The binder covers a mixed surface on a short-chain dehydrogenase from Photobacterium damselae, made up of one face of a helix, parts of neighbouring strands, and loops bearing aromatic and acidic side chains. It is a helical minibinder of 69 residues. All structures and binding outcomes described here come from computation, not measurement.

Target sequence: MKLWRIPVLLIALLGTNLSVMAKDNHPIMYKGVYTVGFEVNAFTPCNDTKDYWLYSENDALADIDANLLDQIANGKGDEPYLSVYLEFDGVNEGKSDGDGFDGEYDGVINASKVRLSSKVIPNNCKIHSH

Starting binder sequence: MSEVEKELARIVKENPRNATLARFLLRLYKKVKIDELIREMAEAIKNGDPEEYARKKEELQELLKEASQ

Here is the predicted structure of the unmutated complex.
């Protein structure tokens, strides 16, 4: 590991400019419906036509997922698509390369903090039904 | 615990991008207990392979449809 120090120092000097060039890692507030199913990991913002793959690097969705997925144990359903209204802070990471599970989505959002979850969708939140 | 459950729990912990998918599959496994197909789907999640996952999902759905008759 001692030889590693030289590459790390060089990367740090060069990487500072590249890291600053990362254009927008500022979280914003998102509001919409989060849907989970067999291969569905979708967030549909209110009053928007786009769908996003939603995940959380810091595990902010773990309790949301647990509450949604408890319904599988209690349901009679065979193919549950489970959804909840969310308000959360997150960063739009852009469209994926198209090789993974998120490749068919309009983009990928990394949630950092869930502020509200509700089974009731507000009246001013129109969800695109595509 | 079963090997399928251990593998899915590992994915949940180590793969934030696909953790919700792994949680869904873990909860489904606890309900249906179809070891081989769920294990193959967990491997597809681990490998980031949506095509293989979708193939196995269709096989699983067909088995569940037949079992409900």
């Amino acid at each position: 590991m001692k030889l590693w120090r030289i590459p790390v120092l060089l990367i740090a000097l060069l990487g500072t400019n590249l890291s600053v060039m990362a254009k927008d890692n500022h979280p914003i507030m998102y509001k919409g419906v989060y849907t989970v199913g067999f291969e569905v990991n979708a967030f549909t913002p209110c009053n928007d036509t786009k769908d996003y793959w939603l995940y959380s690097e810091n595990d902010a969705l773990a309790d949301i997922d647990a509450n949604l997925l408890d319904q599988i144990a209690n349901g009679k359903g065979d193919e549950p698509y489970l959804s909840v209204y969310l308000e959360f802070d997150g960063v739009n990471e852009g469209k994926s390369d198209g090789d993974g599970f998120d490749g068919e989505y309009d983009g990928v959002i990394n949630a950092s903090k869930v502020r509200l979850s509700s089974k009731v969708i507000p009246n001013n939140c129109k969800i695109h039904s595509h | 615990m079963s090997e399928v459950e251990k593998e899915l729990a590992r994915i949940v912990k180590e793969n934030p991008r696909n953790a919700t998918l792994a949680r869904f599959l873990l909860r489904l496994y606890k309900k249906v207990k179809i070891d081989e197909l769920i294990r193959e789907m967990a491997e597809a999640i681990k490998n980031g392979d949506p095509e293989e996952y979708a193939r196995k999902k269709e096989e699983l759905q067909e088995l569940l449809k037949e079992a409900s008759q």

In the starting model, the binder's P16 and R17 lie against target Y55, and R17 forms salt bridges with target E93 and D102. Binder helix 2 runs along the target helix from D65 to I72, while binder helix 4 meets the target loops carrying F38 and F101. Each trial alters the running best, initially this design.

## Trial 1: F24H, D49K, A54K

Making F24H, D49K and A54K yields a binder predicted to grip the target far less firmly than the running best. Binder F24 originally rests against target G37, F38, L69 and I72, whereas the other two positions only graze the target. The variant cannot be placed reliably, but a polar histidine plausibly suits this hydrophobic patch poorly.

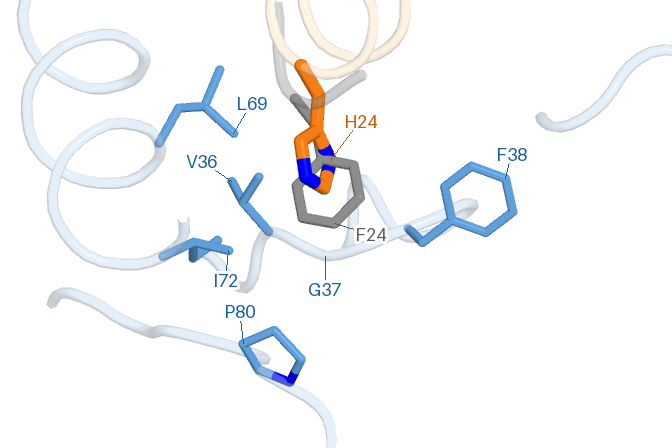
F24H is shown near target F38, L69 and I72, with the old side chain gray, the new one orange and target residues blue. Dashes in these pictures mark polar contacts in a single prediction; the text goes by what most predictions agree on, which may be fewer bonds.

## Trial 2: F24D, R27I, D49V

The F24D, R27I and D49V changes seem to hurt predicted binding severely, and the binder's position becomes uncertain. Aspartate brings a charge to the same hydrophobic patch, and isoleucine cannot reproduce the salt bridge from binder R27 to target D70. Either could contribute.

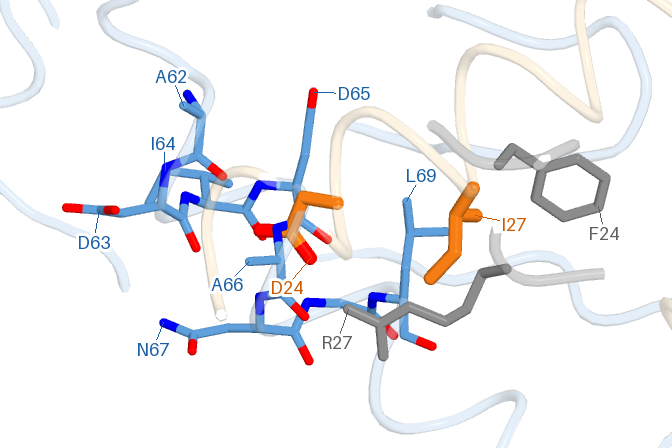
F24D and R27I are overlaid on the earlier pose, near target D65, A66 and L69.

## Trial 3: Y53F

Y53F, applied to this binder, yields a looser binder in the model. The tyrosine hydrogen-bonds to the backbone of target F38. Phenylalanine still lies against target E39 and F101, but loses both that bond and the packing with F38, which binder M41 also stops touching. The hydroxyl probably holds the ring against this loop.

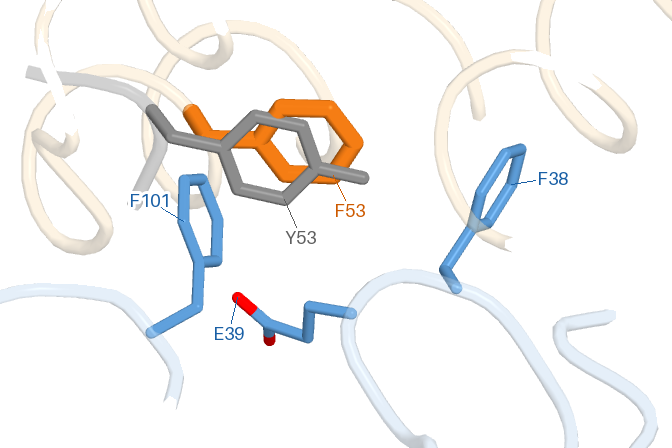
Y53F is shown with target F38, E39 and F101.

## Trial 4: P50V

Per the run, P50V appears to compromise predicted binding greatly. Both residues, at the start of binder helix 4, sit against target G100 and F101, so the contacts do not explain the loss.

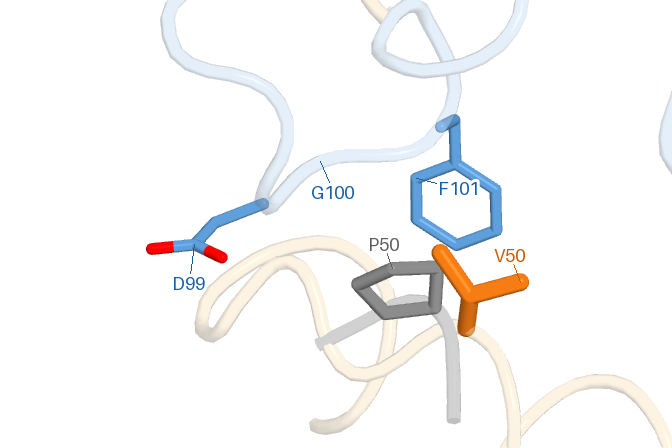
P50V is shown beside target D99, G100 and F101.

## Trial 5: T20N, Q61I, L64M

Given T20N, Q61I and L64M, the model expects improved binding, and all three are carried forward. In binder helix 2, N20 retains the hydrogen bonds to target Y34 and D65. In helix 4, I61 offers target F38 a nonpolar partner, which may be favorable, while M64 makes no consistent contact. Binder F24 also reaches target A73, though R23 loses its salt bridge to target D65. No single change can be credited.

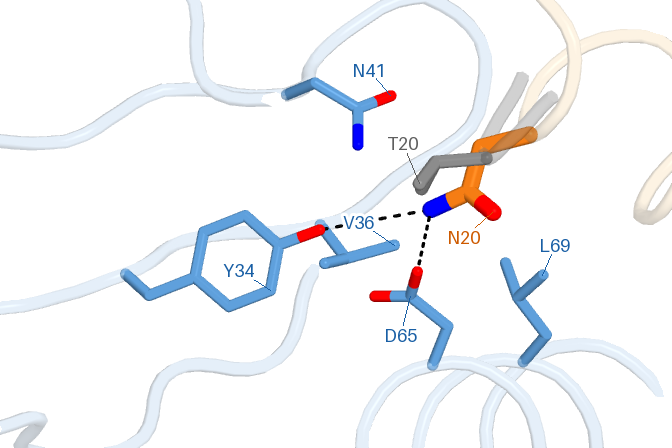
T20N is shown with target Y34, N41 and D65.

## Trial 6: N18F, F24W, K57Q

Per the model, N18F, F24W and K57Q probably lower affinity sharply, leaving no dependable placement. Binder N18 is peripheral, but tryptophan may be too bulky for the space between target F38 and L69, and glutamine lacks the charge that pairs binder K57 with target E39.

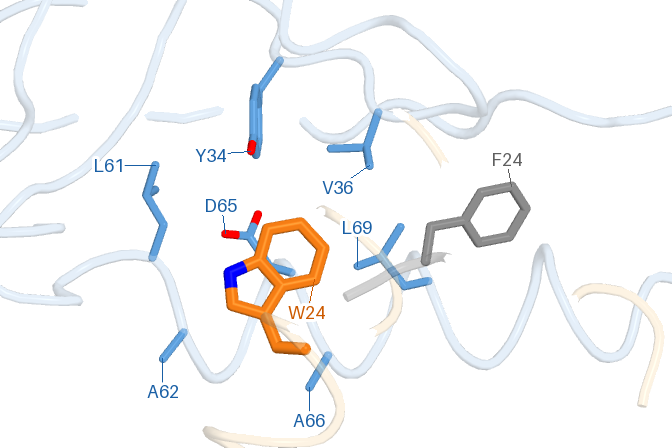
F24W is overlaid on the earlier pose, near target Y34, D65 and L69.

## Trial 7: N20H, K31H, G48Y

Combining N20H, K31H and G48Y yields a binder expected to hold the target much less firmly. H20 exchanges the hydrogen bonds to target Y34 and D65 for one to target N41, and binder P16 and R17 leave target Y55. H31 bonds to target D70 instead of the A73 backbone, while Y48 stays marginal. The larger ring at position 20 may unsettle this polar end of the interface.

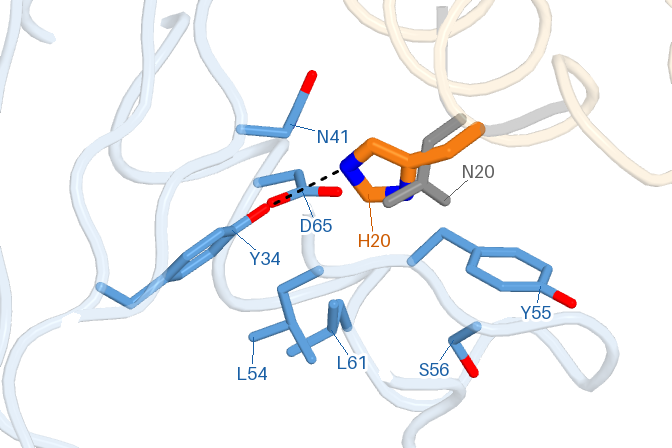
N20H is shown near target Y34, N41, Y55 and D65, with the old binder laid onto the new pose.

## Trial 8: F24L

The F24L change seems to help predicted binding and joins the running best. Leucine keeps the packing against target F38, L69 and I72. Meanwhile, binder R23 gains contact with target L69, and K57 gains a salt bridge to target E79. A smaller side chain that remains hydrophobic may let the helices settle more comfortably.

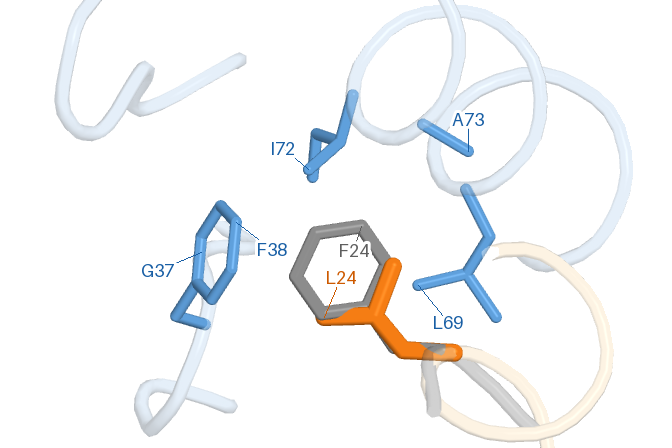
F24L is shown among target F38, L69, I72 and A73.

## Trial 9: K31R, K57R, K65A

K31R, K57R and K65A, applied together, yield a far looser binder in the prediction. R57 keeps the salt bridge to target E39 but loses target E79, a possible cause. New hydrogen bonds from R31 to the backbone of target A73 and G75 evidently do not compensate, and A65 only brushes target K76.

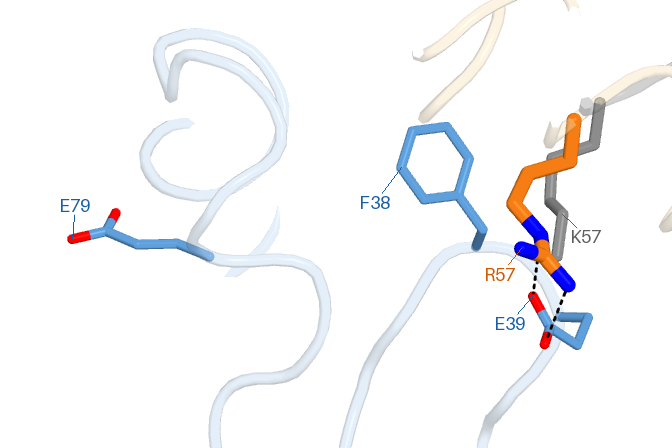
K57R is shown with target F38, E39 and E79.

## Trial 10: P50T

Per the run, P50T appears to weaken computed binding badly. Like valine, threonine preserves contact with target G100 and F101, again leaving the loss unexplained by contacts. Proline's rigid ring may shape the start of the helix in a way that neither branched residue can.

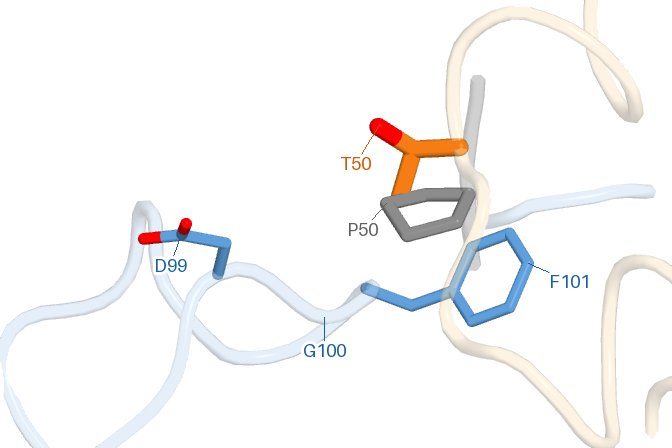
P50T is shown beside target D99, G100 and F101.

## Trial 11: L21F, L28F, I61T

Given L21F, L28F and I61T, the model expects greatly diminished binding. In helix 2, F21 adds contacts with target F38 and W53, while F28 keeps its predecessor's partners. However, T61 largely withdraws from target F38, and both it and binder K57 lose target E79. Losses along helix 4, or crowding by the new rings, may outweigh the added packing.

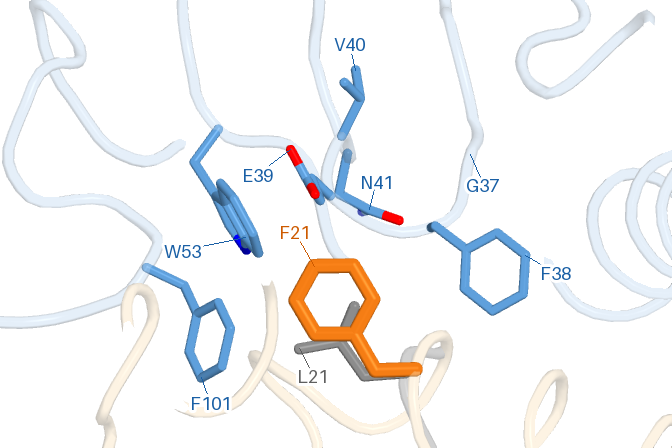
L21F is shown with target F38, E39, W53 and F101.

## Trial 12: L21G, I45L, G48N

Per the model, L21G, I45L and G48N probably reduce affinity steeply. Glycine removes the packing of binder L21 against target E39 and F101, and may also destabilize helix 2. These costs could exceed the gains from L45, which meets target F101, and N48, which hydrogen-bonds to that residue's backbone.

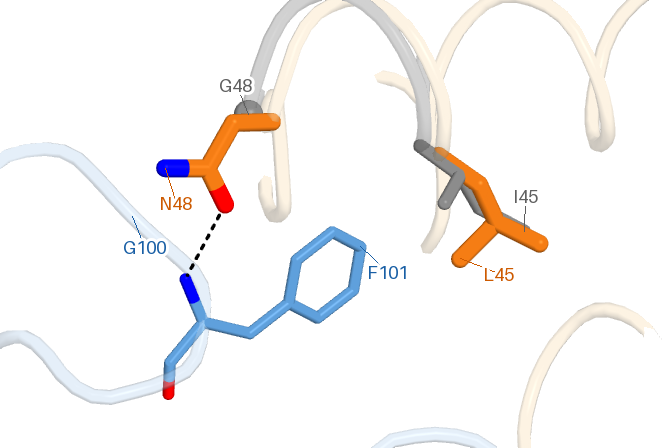
G48N and I45L are shown with target G100 and F101.

## Trial 13: K31I, E59I, S68A

Introducing K31I, E59I and S68A yields a binder predicted to grip more firmly, and it becomes the running best. I31 rests on target A73, which lysine only skimmed, and both A68 and binder M64 now lie against target K76. I59 has no lasting target contact. Extended nonpolar packing at this edge is a likely explanation, although the changes are not tested separately.

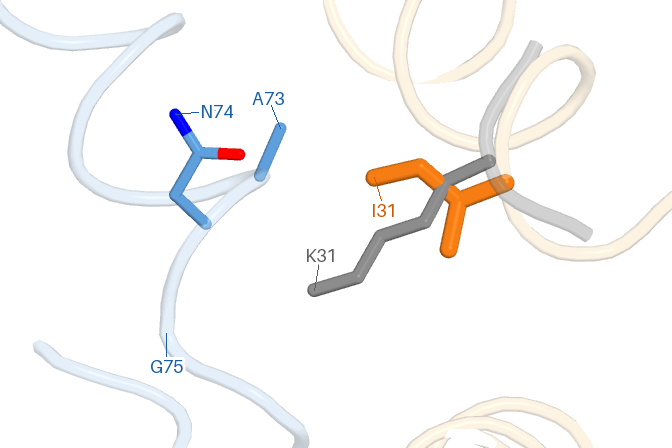
K31I is shown near target A73, N74 and G75.

## Trial 14: M64L

The M64L change seems to do essentially nothing to predicted binding, so methionine stays. Leucine retains contact with target F38 but gives up target K76 and G77, suggesting that methionine's longer reach matters little.

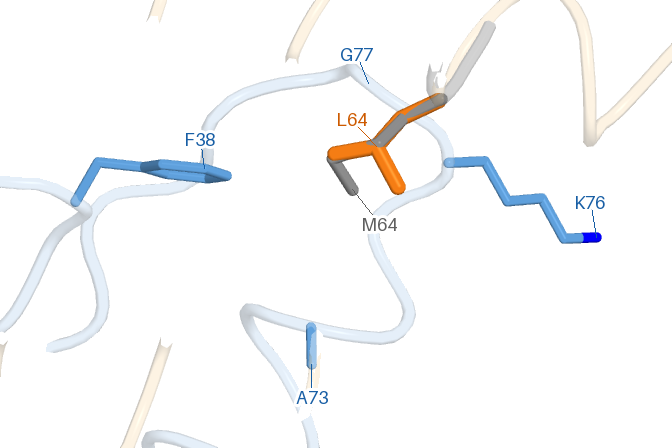
M64L is shown with target F38, K76 and G77.

## Trial 15: N15M, L21S, Y53F

N15M, L21S and Y53F, applied to the running best, yield a much looser modelled binder whose placement is unreliable. Binder N15 has no stable contact to lose. Serine shrinks a hydrophobic partner of target F101, probably compounding the loss of the Y53 hydroxyl, which is unfavorable by itself in trial 3.

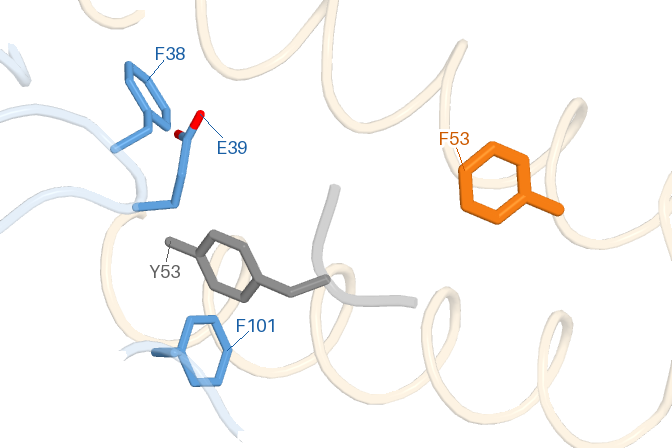
Y53F is overlaid on the earlier pose, with target F38, E39 and F101.

## Trial 16: L21G, L28H, E58R

Per the run, L21G, L28H and E58R appear to compromise predicted binding heavily, and no trustworthy arrangement emerges. Arginine might relieve repulsion between binder E58 and target E79, but removing the leucines that cover target F101, F38 and A73 plausibly costs more.

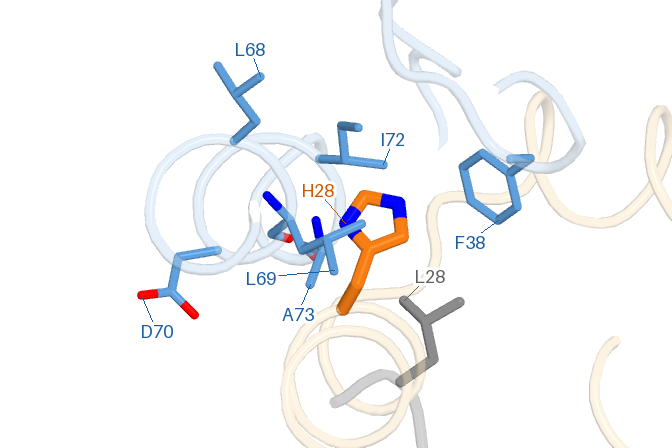
L28H is overlaid on the earlier pose, near target F38, I72 and A73.

## Trial 17: N18M, L24E, I45Y

Given N18M, L24E and I45Y, the model expects drastically diminished binding and cannot settle on a position for the binder. N18 and I45 lie at the fringe, near target F101. The likelier problem is a carboxylate replacing the leucine nestled among target F38, L69, I72 and A73.

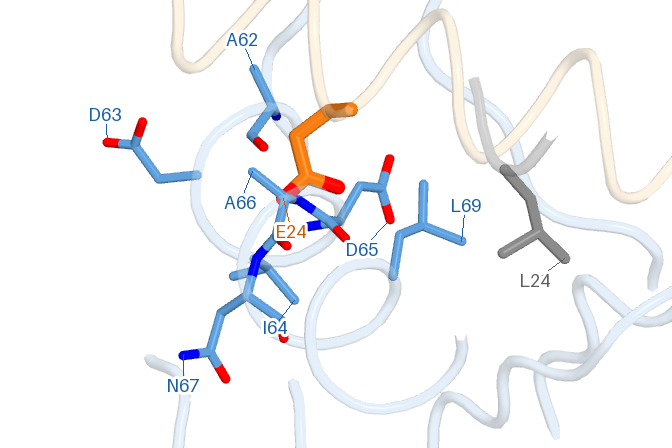
L24E is overlaid on the earlier pose, near target D65, A66 and L69.

## What the target asks of a binder

The best design overall comes from trial 13 and is predicted to bind far better than the start. It carries T20N, F24L, K31I, E59I, Q61I, L64M and S68A.

Final binder sequence: MSEVEKELARIVKENPRNANLARLLLRLYKIVKIDELIREMAEAIKNGDPEEYARKKEILIELMKEAAQ

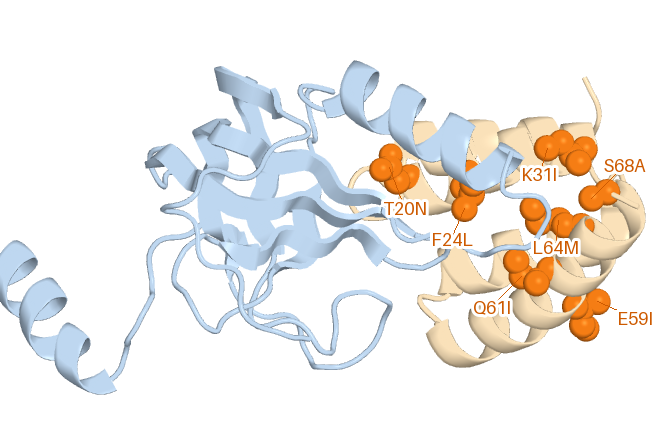
The final complex is shown with the target pale blue, the binder pale orange and side chains that differ from the start as orange spheres.

The predictions favor an aliphatic centre around target F38 and the L69–A73 helix face, supplied by binder L24, L28 and I61, with L21 covering target F101. Single changes give the clearest lessons: leucine over phenylalanine at binder position 24, tyrosine with its hydroxyl at 53, and proline over valine or threonine at 50. Position 64 accepts methionine or leucine.

Around this centre, the favored design meets target acids with binder R17, R23, R27 and K57, although R17 and R23 are never varied. It also has a compact hydrogen-bonding residue at position 20 and nonpolar residues at 31 and 68, preferences that rest on combined changes. With the same caution, the predictions argue against polar, charged or oversized side chains at 24, replacing the leucines at 21 and 28, and giving up lysine at 57.